The target is an SSI family serine proteinase inhibitor from Actinomycetes, possibly one domain of it: MRLSCPDIHRRHPHAGAACDALTWARGDLDALPGEPHTCTREYDPVTATATGTWRGVPINWRKEFPNACTMDSATGPVFRF
The starting binder is an antibody Fv, with VH and VL each numbered sequentially from its own first residue: VH: EVQLLESGGGLVQPGGSLRLSCAASGFTSDKYFYNWVRQAPGKGLEWVSSILLSSGNTYYADSLKGRFTISRDNSKNTLYLQMNSLRAEDTAVYYCARQYGDRLDIWGQGTLVTVSS VL: QSVLTQPPSASGTPGQRVTISCTGTSSNPENFKFVSWYQQLPGTAPKLLIYGNNKRPSGVPNRFSGSKSGTSASLAISGLRSEDFADYYCGTFDVDKDTYVFGGGTRLEIK

The predicted pose of the binder on its target:
Amino acid sequence: MRLSCPDIHRRHPHAGAACDALTWARGDLDALPGEPHTCTREYDPVTATATGTWRGVPINWRKEFPNACTMDSATGPVFRF
Amino acid sequence: EVQLLESGGGLVQPGGSLRLSCAASGFTSDKYFYNWVRQAPGKGLEWVSSILLSSGNTYYADSLKGRFTISRDNSKNTLYLQMNSLRAEDTAVYYCARQYGDRLDIWGQGTLVTVSS
Amino acid sequence: QSVLTQPPSASGTPGQRVTISCTGTSSNPENFKFVSWYQQLPGTAPKLLIYGNNKRPSGVPNRFSGSKSGTSASLAISGLRSEDFADYYCGTFDVDKDTYVFGGGTRLEIK
Repeated sequence: MRLSCPDIHRRHPHAGAACDALTWARGDLDALPGEPHTCTREYDPVTATATGTWRGVPINWRKEFPNACTMDSATGPVFRF
Repeated sequence: EVQLLESGGGLVQPGGSLRLSCAASGFTSDKYFYNWVRQAPGKGLEWVSSILLSSGNTYYADSLKGRFTISRDNSKNTLYLQMNSLRAEDTAVYYCARQYGDRLDIWGQGTLVTVSS
Repeated sequence: QSVLTQPPSASGTPGQRVTISCTGTSSNPENFKFVSWYQQLPGTAPKLLIYGNNKRPSGVPNRFSGSKSGTSASLAISGLRSEDFADYYCGTFDVDKDTYVFGGGTRLEIK
């Protein structure tokens, strides 16, 4: 999925909210506020990756989550596609 | 429940140094920014500095001109504000506050720093 | 955005509705996009009252409400009570500097 802030590609279904979250996190994906919600303890791991730049600073980020629910809870709109 | 407790305030002479601490209890996530916000007697709130506990990335108000350093010790769930070259105008209550997205949602009770001869 | 402007004081009587304004001056449309309000009772730490312009955290009564239009935000307090005597601050993220900024504060007097 491709995202720019501001959204010029019009590909990301939640681009506005995703860009707001990245702004508050200062481009650090480990600092995304997410949208916390309860998840099962099912272990069905998923891996999220992001590459690109934020205000000229390279991003090369990868994180494994116990399941898709915990990924969504932690990252919110950014990986909701 | 997350709670924040500041400590280390006191009386110090101009030109002196002081280190403030903010101990956080109840958090296991390092994804939040933590902030120092100060309030001079009878005045408004002034944002001072932020740190992301996971990375140690730091941000400062322009007005501090490199006199203050925010830091962390993740093994103690504690952040610090090292204040050097203190001036009378640095006299304030210093609050620690957690940032969640667009807002400062949890605040400590503050610690008083008095800079006076 | 470097300045958020609030009136230094406001007043009302019990049962009345009062509003407190907060005005931003940035030319960047991403600044002043999301405004928070903080209540500071005498001798206490600030407390989050409103975020995202108009959202209440759990535990904040619905007689507190927020709104925003353009570069002006408002905190409204209906059914005013004597315990609402406090200083009120608006705050917003400064996207140009990656910093946070507060308004100068408004002291609300209950007469």
Every structure and every binding outcome described here is computed; none of it has been measured in an assay.

If the binder carried VH N57R together with VL N53S, would its binding to the target get stronger? No, it is predicted to weaken instead, so the parent stays as it was. VH Asn57, in CDR-H2, only grazes target Asp28, while Arg57 forms a salt bridge with it. VL residue 53, in CDR-L2, has no steady target contact as Asn or as Ser. The new salt bridge would suggest a gain, so the contacts don't explain the loss, and the pair leaves open which substitution is responsible.

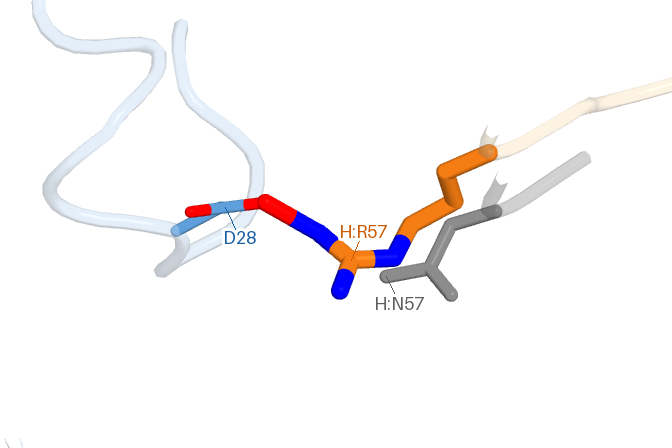
VH N57R beside target Asp28, with the old side chain in gray, the new one in orange and the target residue in blue. These views use one predicted model apiece and draw its polar contacts as dashes; the text follows the consensus of the predictions, so the two can differ.

What happens to binding in the VH Y100V variant? It likely stays put, and the parent is kept. Tyr100 sits in CDR-H3, where its side chain hydrogen-bonds to the backbone of target Pro33 and packs against that residue. Val100 is smaller, has no polar group to offer, and makes only slight contact with Pro33. The model shows contacts disappearing at almost no predicted cost, which may mean that this tyrosine contributes less here than its contacts imply.

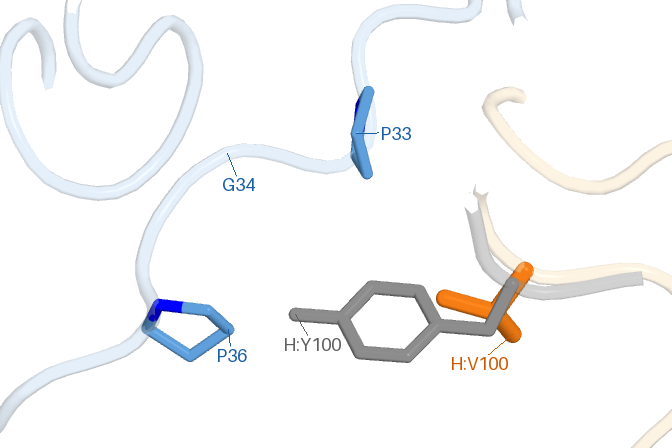
VH Y100V near target Pro33, Gly34 and Pro36.

What happens to binding of the target when the binder carries VH S55D, VL F93L and VL T99F? Binding probably deteriorates sharply, and the parent is retained. In CDR-H2, Ser55 lightly touches target Asp28. In CDR-L3, Phe93 packs against target Thr23 and Arg26, and Thr99 brushes Arg26. The variant has no reliably predicted pose, so its new contacts cannot be read. One plausible factor is that S55D puts a negative charge near the negative Asp28, but three substitutions changed at once and none can be singled out.

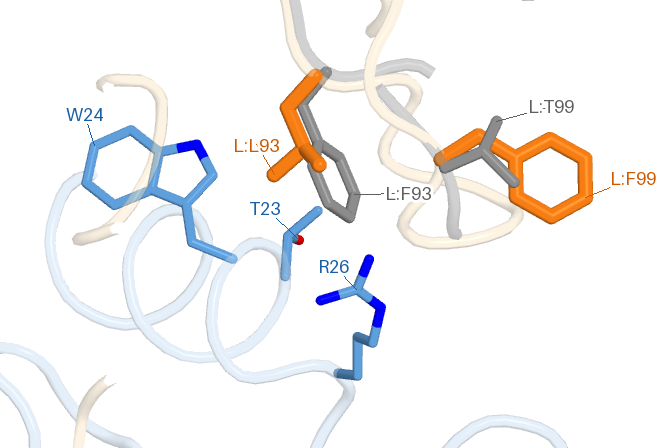
VL F93L and T99F, laid onto the parent's pose, near target Thr23, Trp24 and Arg26.

Does the pair VH D30E and VL D98T impair binding of this binder to the target? No, it is predicted to improve binding, and this variant becomes the new parent. VH residue 30, in CDR-H1, has no steady target contact before or after. VL Asp98, in CDR-L3, packs on target Arg26, bonds to it through its own backbone, and forms a salt bridge with target Arg55. Thr98 gives up the salt bridge but keeps the backbone bond and the Arg26 packing, and adds contact with Trp54. Elsewhere, the VH Lys31 side chain gains a hydrogen bond to the backbone of Leu32, and the VL Asp96 backbone gains one to Arg55. These gains may outweigh the lost charge pair, though the two substitutions were not separated.

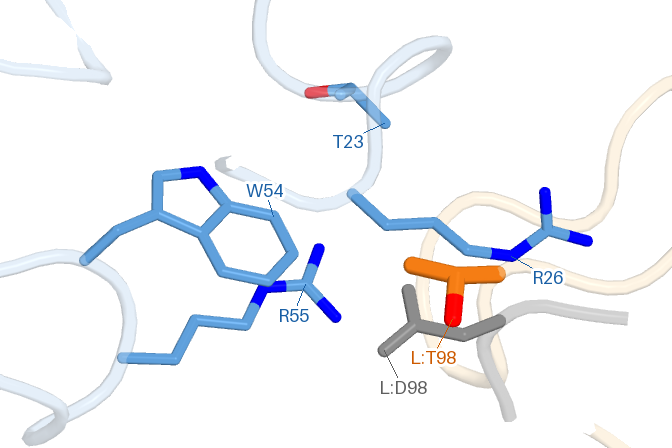
VL D98T near target Thr23, Arg26, Trp54 and Arg55.

If the binder carried VH F33V and VH L52W, would its binding to the target get stronger? No, it is predicted to weaken severely, and the parent stays. Phe33, in CDR-H1, packs against target Ala25, Arg26 and Ala31; Leu52, in CDR-H2, packs against Asp28 and Ala31. The variant yields no dependable pose. Since both residues share Ala31, shrinking one side chain while enlarging its neighbor may disturb the fit, but the pair cannot show which change matters more.

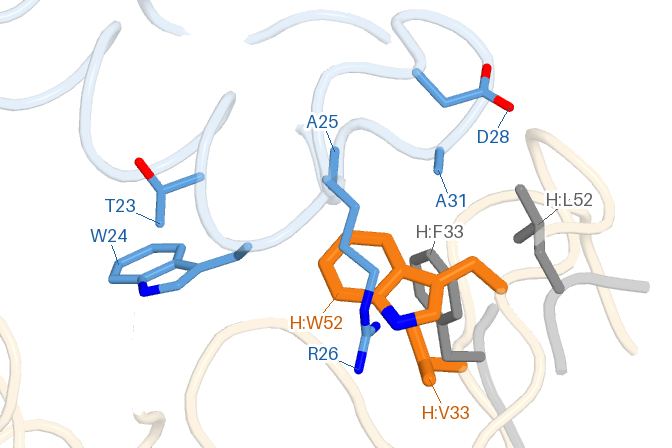
VH F33V and L52W, laid onto the parent's pose, near target Thr23, Trp24, Ala25, Arg26, Asp28 and Ala31.

What happens to binding in the variant with VH F33Y and VL T98D? It likely goes down, and by a lot; the parent is unchanged. F33Y keeps the aromatic ring and adds a hydroxyl where Phe33 packs on target Ala25, Arg26 and Ala31. T98D restores the aspartate of the starting design, in place of a threonine that packs on Arg26 and Trp54. No trustworthy pose emerges. The added polar group may fit poorly in that packed spot, yet the reversal at VL 98 could equally be involved.

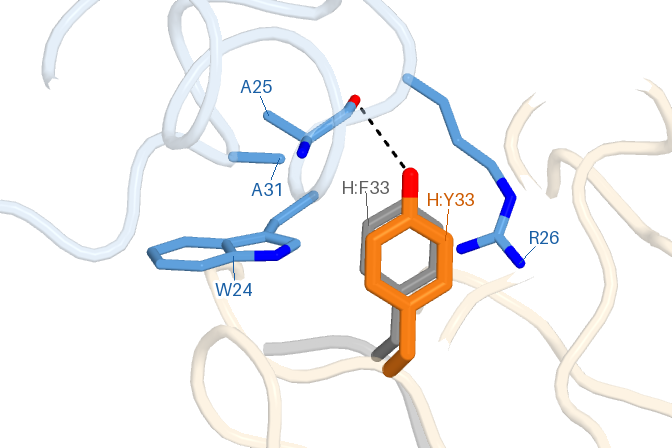
VH F33Y near target Trp24, Ala25, Arg26 and Ala31.

What happens to binding of the target when the binder carries VH F33G, VH L52F and VH Y100H? Binding probably deteriorates badly, and the parent carries on. Glycine removes the whole Phe33 side chain and so its packing on target Ala25, Arg26 and Ala31. Leu52, which packs on Asp28 and Ala31, becomes a bulkier ring, and Tyr100, which packs on Pro33 and Pro36, becomes a smaller, more polar histidine. The model cannot settle on a pose. Lost packing at position 33 is a reasonable suspect, but not an isolated one.

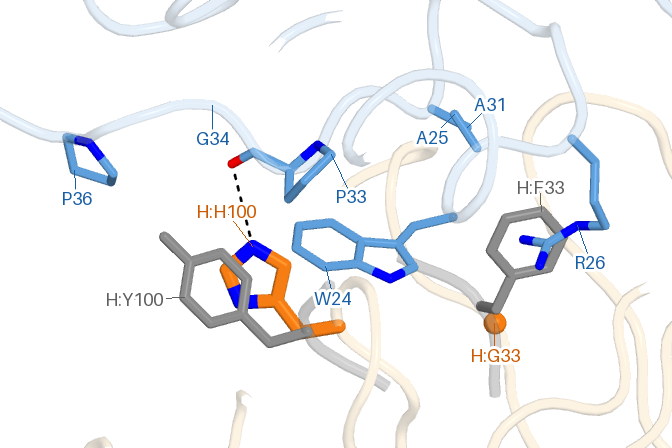
VH F33G and Y100H near target Trp24, Ala25, Arg26, Ala31, Pro33, Gly34 and Pro36.

Does the combination of VH F33L, VH G101T and VL D96E impair binding of this binder to the target? Yes, binding is predicted to be heavily impaired, so the parent is kept. Leucine is greasy like Phe33 but lacks its ring. Gly101, in CDR-H3, lightly touches target Trp24 and Pro33, and threonine is larger. VL Asp96 bonds to Arg55 through its backbone, and glutamate keeps its charge. With no reliable pose for the variant, the contacts cannot say which of the three does the harm.

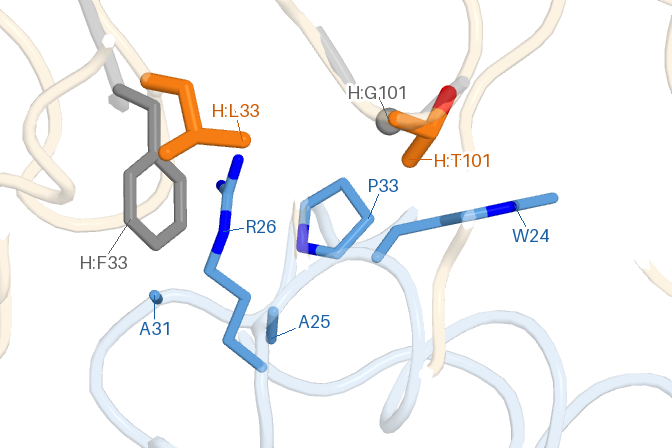
VH F33L and G101T, laid onto the parent's pose, near target Trp24, Ala25, Arg26, Ala31 and Pro33.

If the binder carried VH S54H, would its binding to the target get stronger? No, it is predicted to weaken greatly, and the parent stays. Ser54, in CDR-H2, has no steady contact with the target, so nothing obvious is given up. The variant simply has no dependable pose. Histidine is much larger than serine and may not be accommodated in this parent. Because this is a lone substitution, the predicted loss belongs to it, at least in this background.

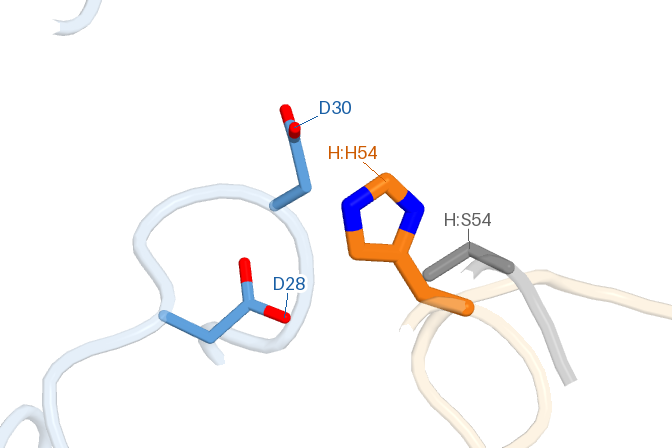
VH S54H near target Asp28 and Asp30.

What happens to binding in the variant with VH S55F, VH G101A and VL F93A? It likely goes down, again by a wide margin, and the parent is unchanged. Ser55 lightly touches target Asp28, and Gly101 does the same with Trp24 and Pro33. VL Phe93 does more, packing on Thr23, Trp24 and Arg26, and alanine removes its ring. No confident placement results. Losing that aromatic packing may contribute, but the three substitutions remain entangled.

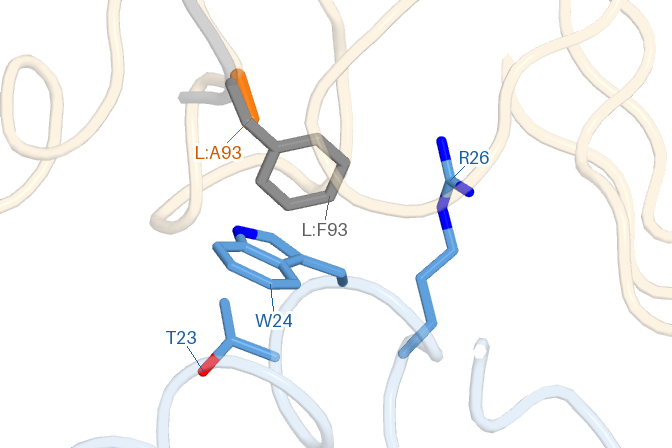
VL F93A, laid onto the parent's pose, near target Thr23, Trp24 and Arg26.

What happens to binding of the target when the binder carries VH Q99E? Binding probably improves, and this variant becomes the new parent. Gln99, in CDR-H3, makes only light contact with target Trp24 and Arg26. Glu99 is similar in size but negatively charged, and it forms a salt bridge with the positive Arg26. That likely accounts for the gain, even though the VH Lys31 side chain loses its hydrogen bond to the backbone of Leu32.

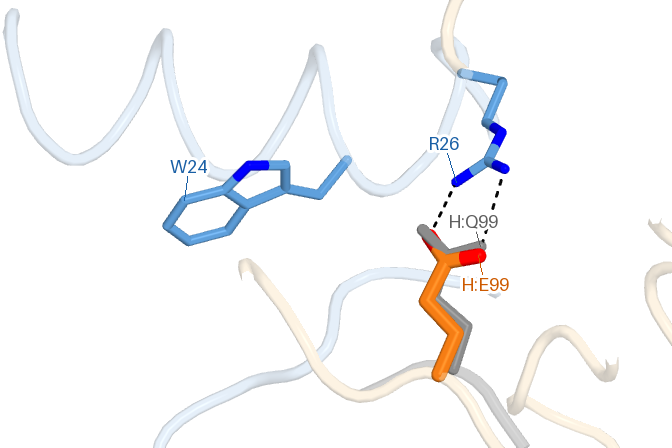
VH Q99E near target Trp24 and Arg26.

Does the combination of VH F33W, VL F93Q and VL V95R impair binding of this binder to the target? Yes, it is predicted to impair it severely, and the parent stays. This time a pose can be read. Trp33 still packs on target Arg26 and Ala31 but loses Ala25. Gln93 keeps Thr23 and Trp24, bonding to the Thr23 backbone, but loses Arg26. Arg95 retains its backbone bond to Arg55, yet brings a second positive charge close to it. That repulsion may be part of the problem, as may the loss of the VL Asp96 bond to Arg55.

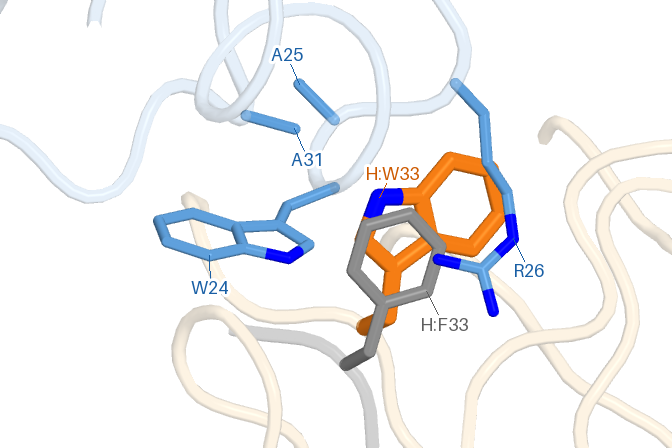
VH F33W near target Trp24, Ala25, Arg26 and Ala31.

If the binder carried VH Y59F, would its binding to the target get stronger? No, it is predicted to stay about the same, and the parent is kept. Tyr59, in CDR-H2, packs on target Arg26, and Phe59 does likewise. The ring seems to be what matters for this contact, with the hydroxyl dispensable. The VH Lys31 side chain regains its bond to the backbone of Leu32, without a visible benefit in the prediction.

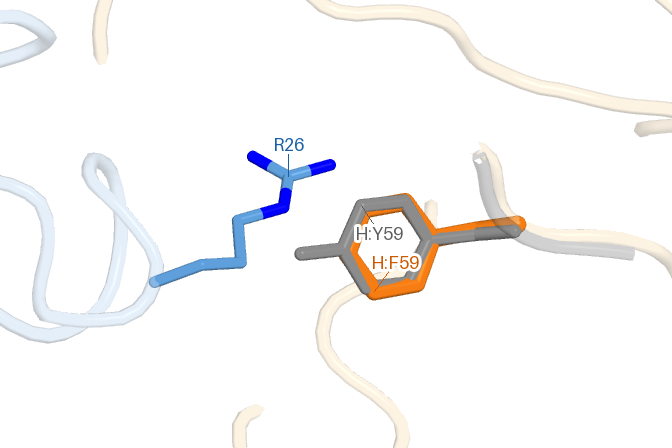
VH Y59F near target Arg26.

What happens to binding in the variant with VH F33Q, VH S54H and VH G101A? It likely goes up, and this variant becomes the new parent. Phe33's packing on target Ala25, Arg26 and Ala31 shrinks to light contact between Gln33 and the last two. His54, however, now packs on and hydrogen-bonds to Asp28 and Asp30, and Ala101 packs on Trp24 and Pro33. Nearby, Leu52 shifts from Ala31 to Arg26, and Tyr59 loses Arg26. The polar His54 contacts with two acidic residues may drive the gain, but S54H failed alone in an earlier parent, so its success may depend on its companions or on the changed background.

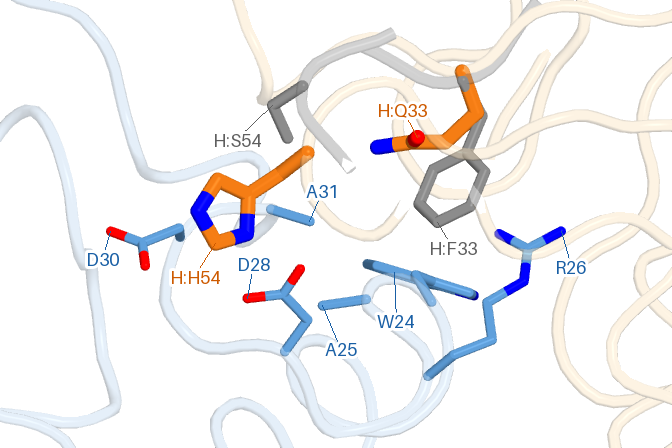
VH F33Q and S54H near target Trp24, Ala25, Arg26, Asp28, Asp30 and Ala31.

What happens to binding of the target when the binder carries VL K33R and VL F34R? Binding probably deteriorates, and the parent stays. In CDR-L1, Lys33 forms a salt bridge with target Asp20, and Arg33 preserves it. Phe34 packs on Asp20 and Trp24; Arg34 adds another salt bridge to Asp20 and still packs on Trp24. The extra charge pairing does not pay off, perhaps because the aromatic ring suits this spot better. VH His54 also loses its bond to Asp30.

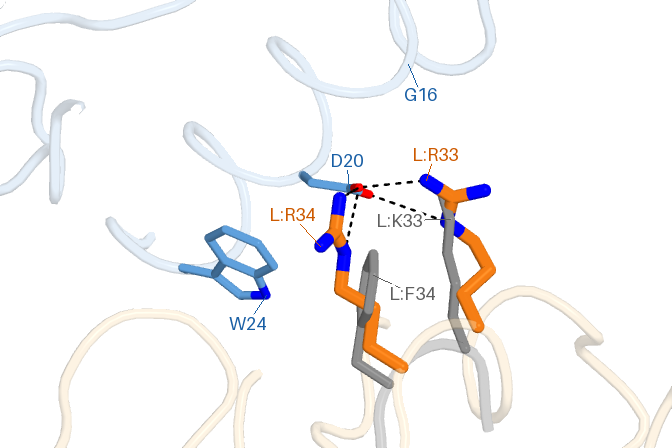
VL K33R and F34R near target Gly16, Asp20 and Trp24.

The best design overall is therefore the one carrying VH D30E, F33Q, S54H, Q99E and G101A with VL D98T, predicted to bind far better than the start: VH: EVQLLESGGGLVQPGGSLRLSCAASGFTSEKYQYNWVRQAPGKGLEWVSSILLHSGNTYYADSLKGRFTISRDNSKNTLYLQMNSLRAEDTAVYYCAREYADRLDIWGQGTLVTVSS VL: QSVLTQPPSASGTPGQRVTISCTGTSSNPENFKFVSWYQQLPGTAPKLLIYGNNKRPSGVPNRFSGSKSGTSASLAISGLRSEDFADYYCGTFDVDKTTYVFGGGTRLEIK

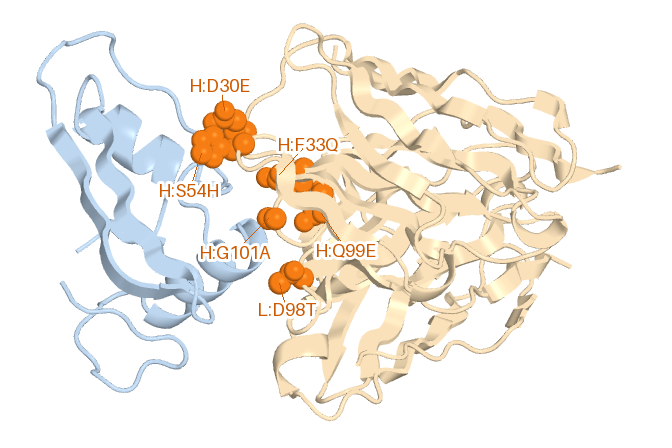
The whole final complex, with the target in pale blue, the binder in pale orange, and the side chains that differ from the start as orange spheres.

What does this target want from a binder? The predictions favor matching its charges locally. A negative side chain at VH 99 suits Arg26, the clearest single lesson here, and a positive one at VL 33 pairs with Asp20. Histidine at VH 54 can engage Asp28 and Asp30, but only the variant that also changed VH 33 and 101 supports it.

Around Trp24 and Thr23, the aromatic residues VL Phe34 and Phe93 look worth keeping, since every variant that replaced either one fared worse, though always in company. An aromatic ring at VH 59 is sufficient, and VH 100 tolerates valine in the starting design. Threonine at VL 98 appears preferable to aspartate, with some doubt, as it never changed alone.

VH 33 calls for caution: Val, Tyr, Gly, Leu and Trp all appeared in failing combinations, and only Gln appeared in a successful one. The predictions also advise against placing positive charge at VL 95, near Arg55, and against assuming that a new salt bridge guarantees a gain, as VH N57R and VL F34R both show.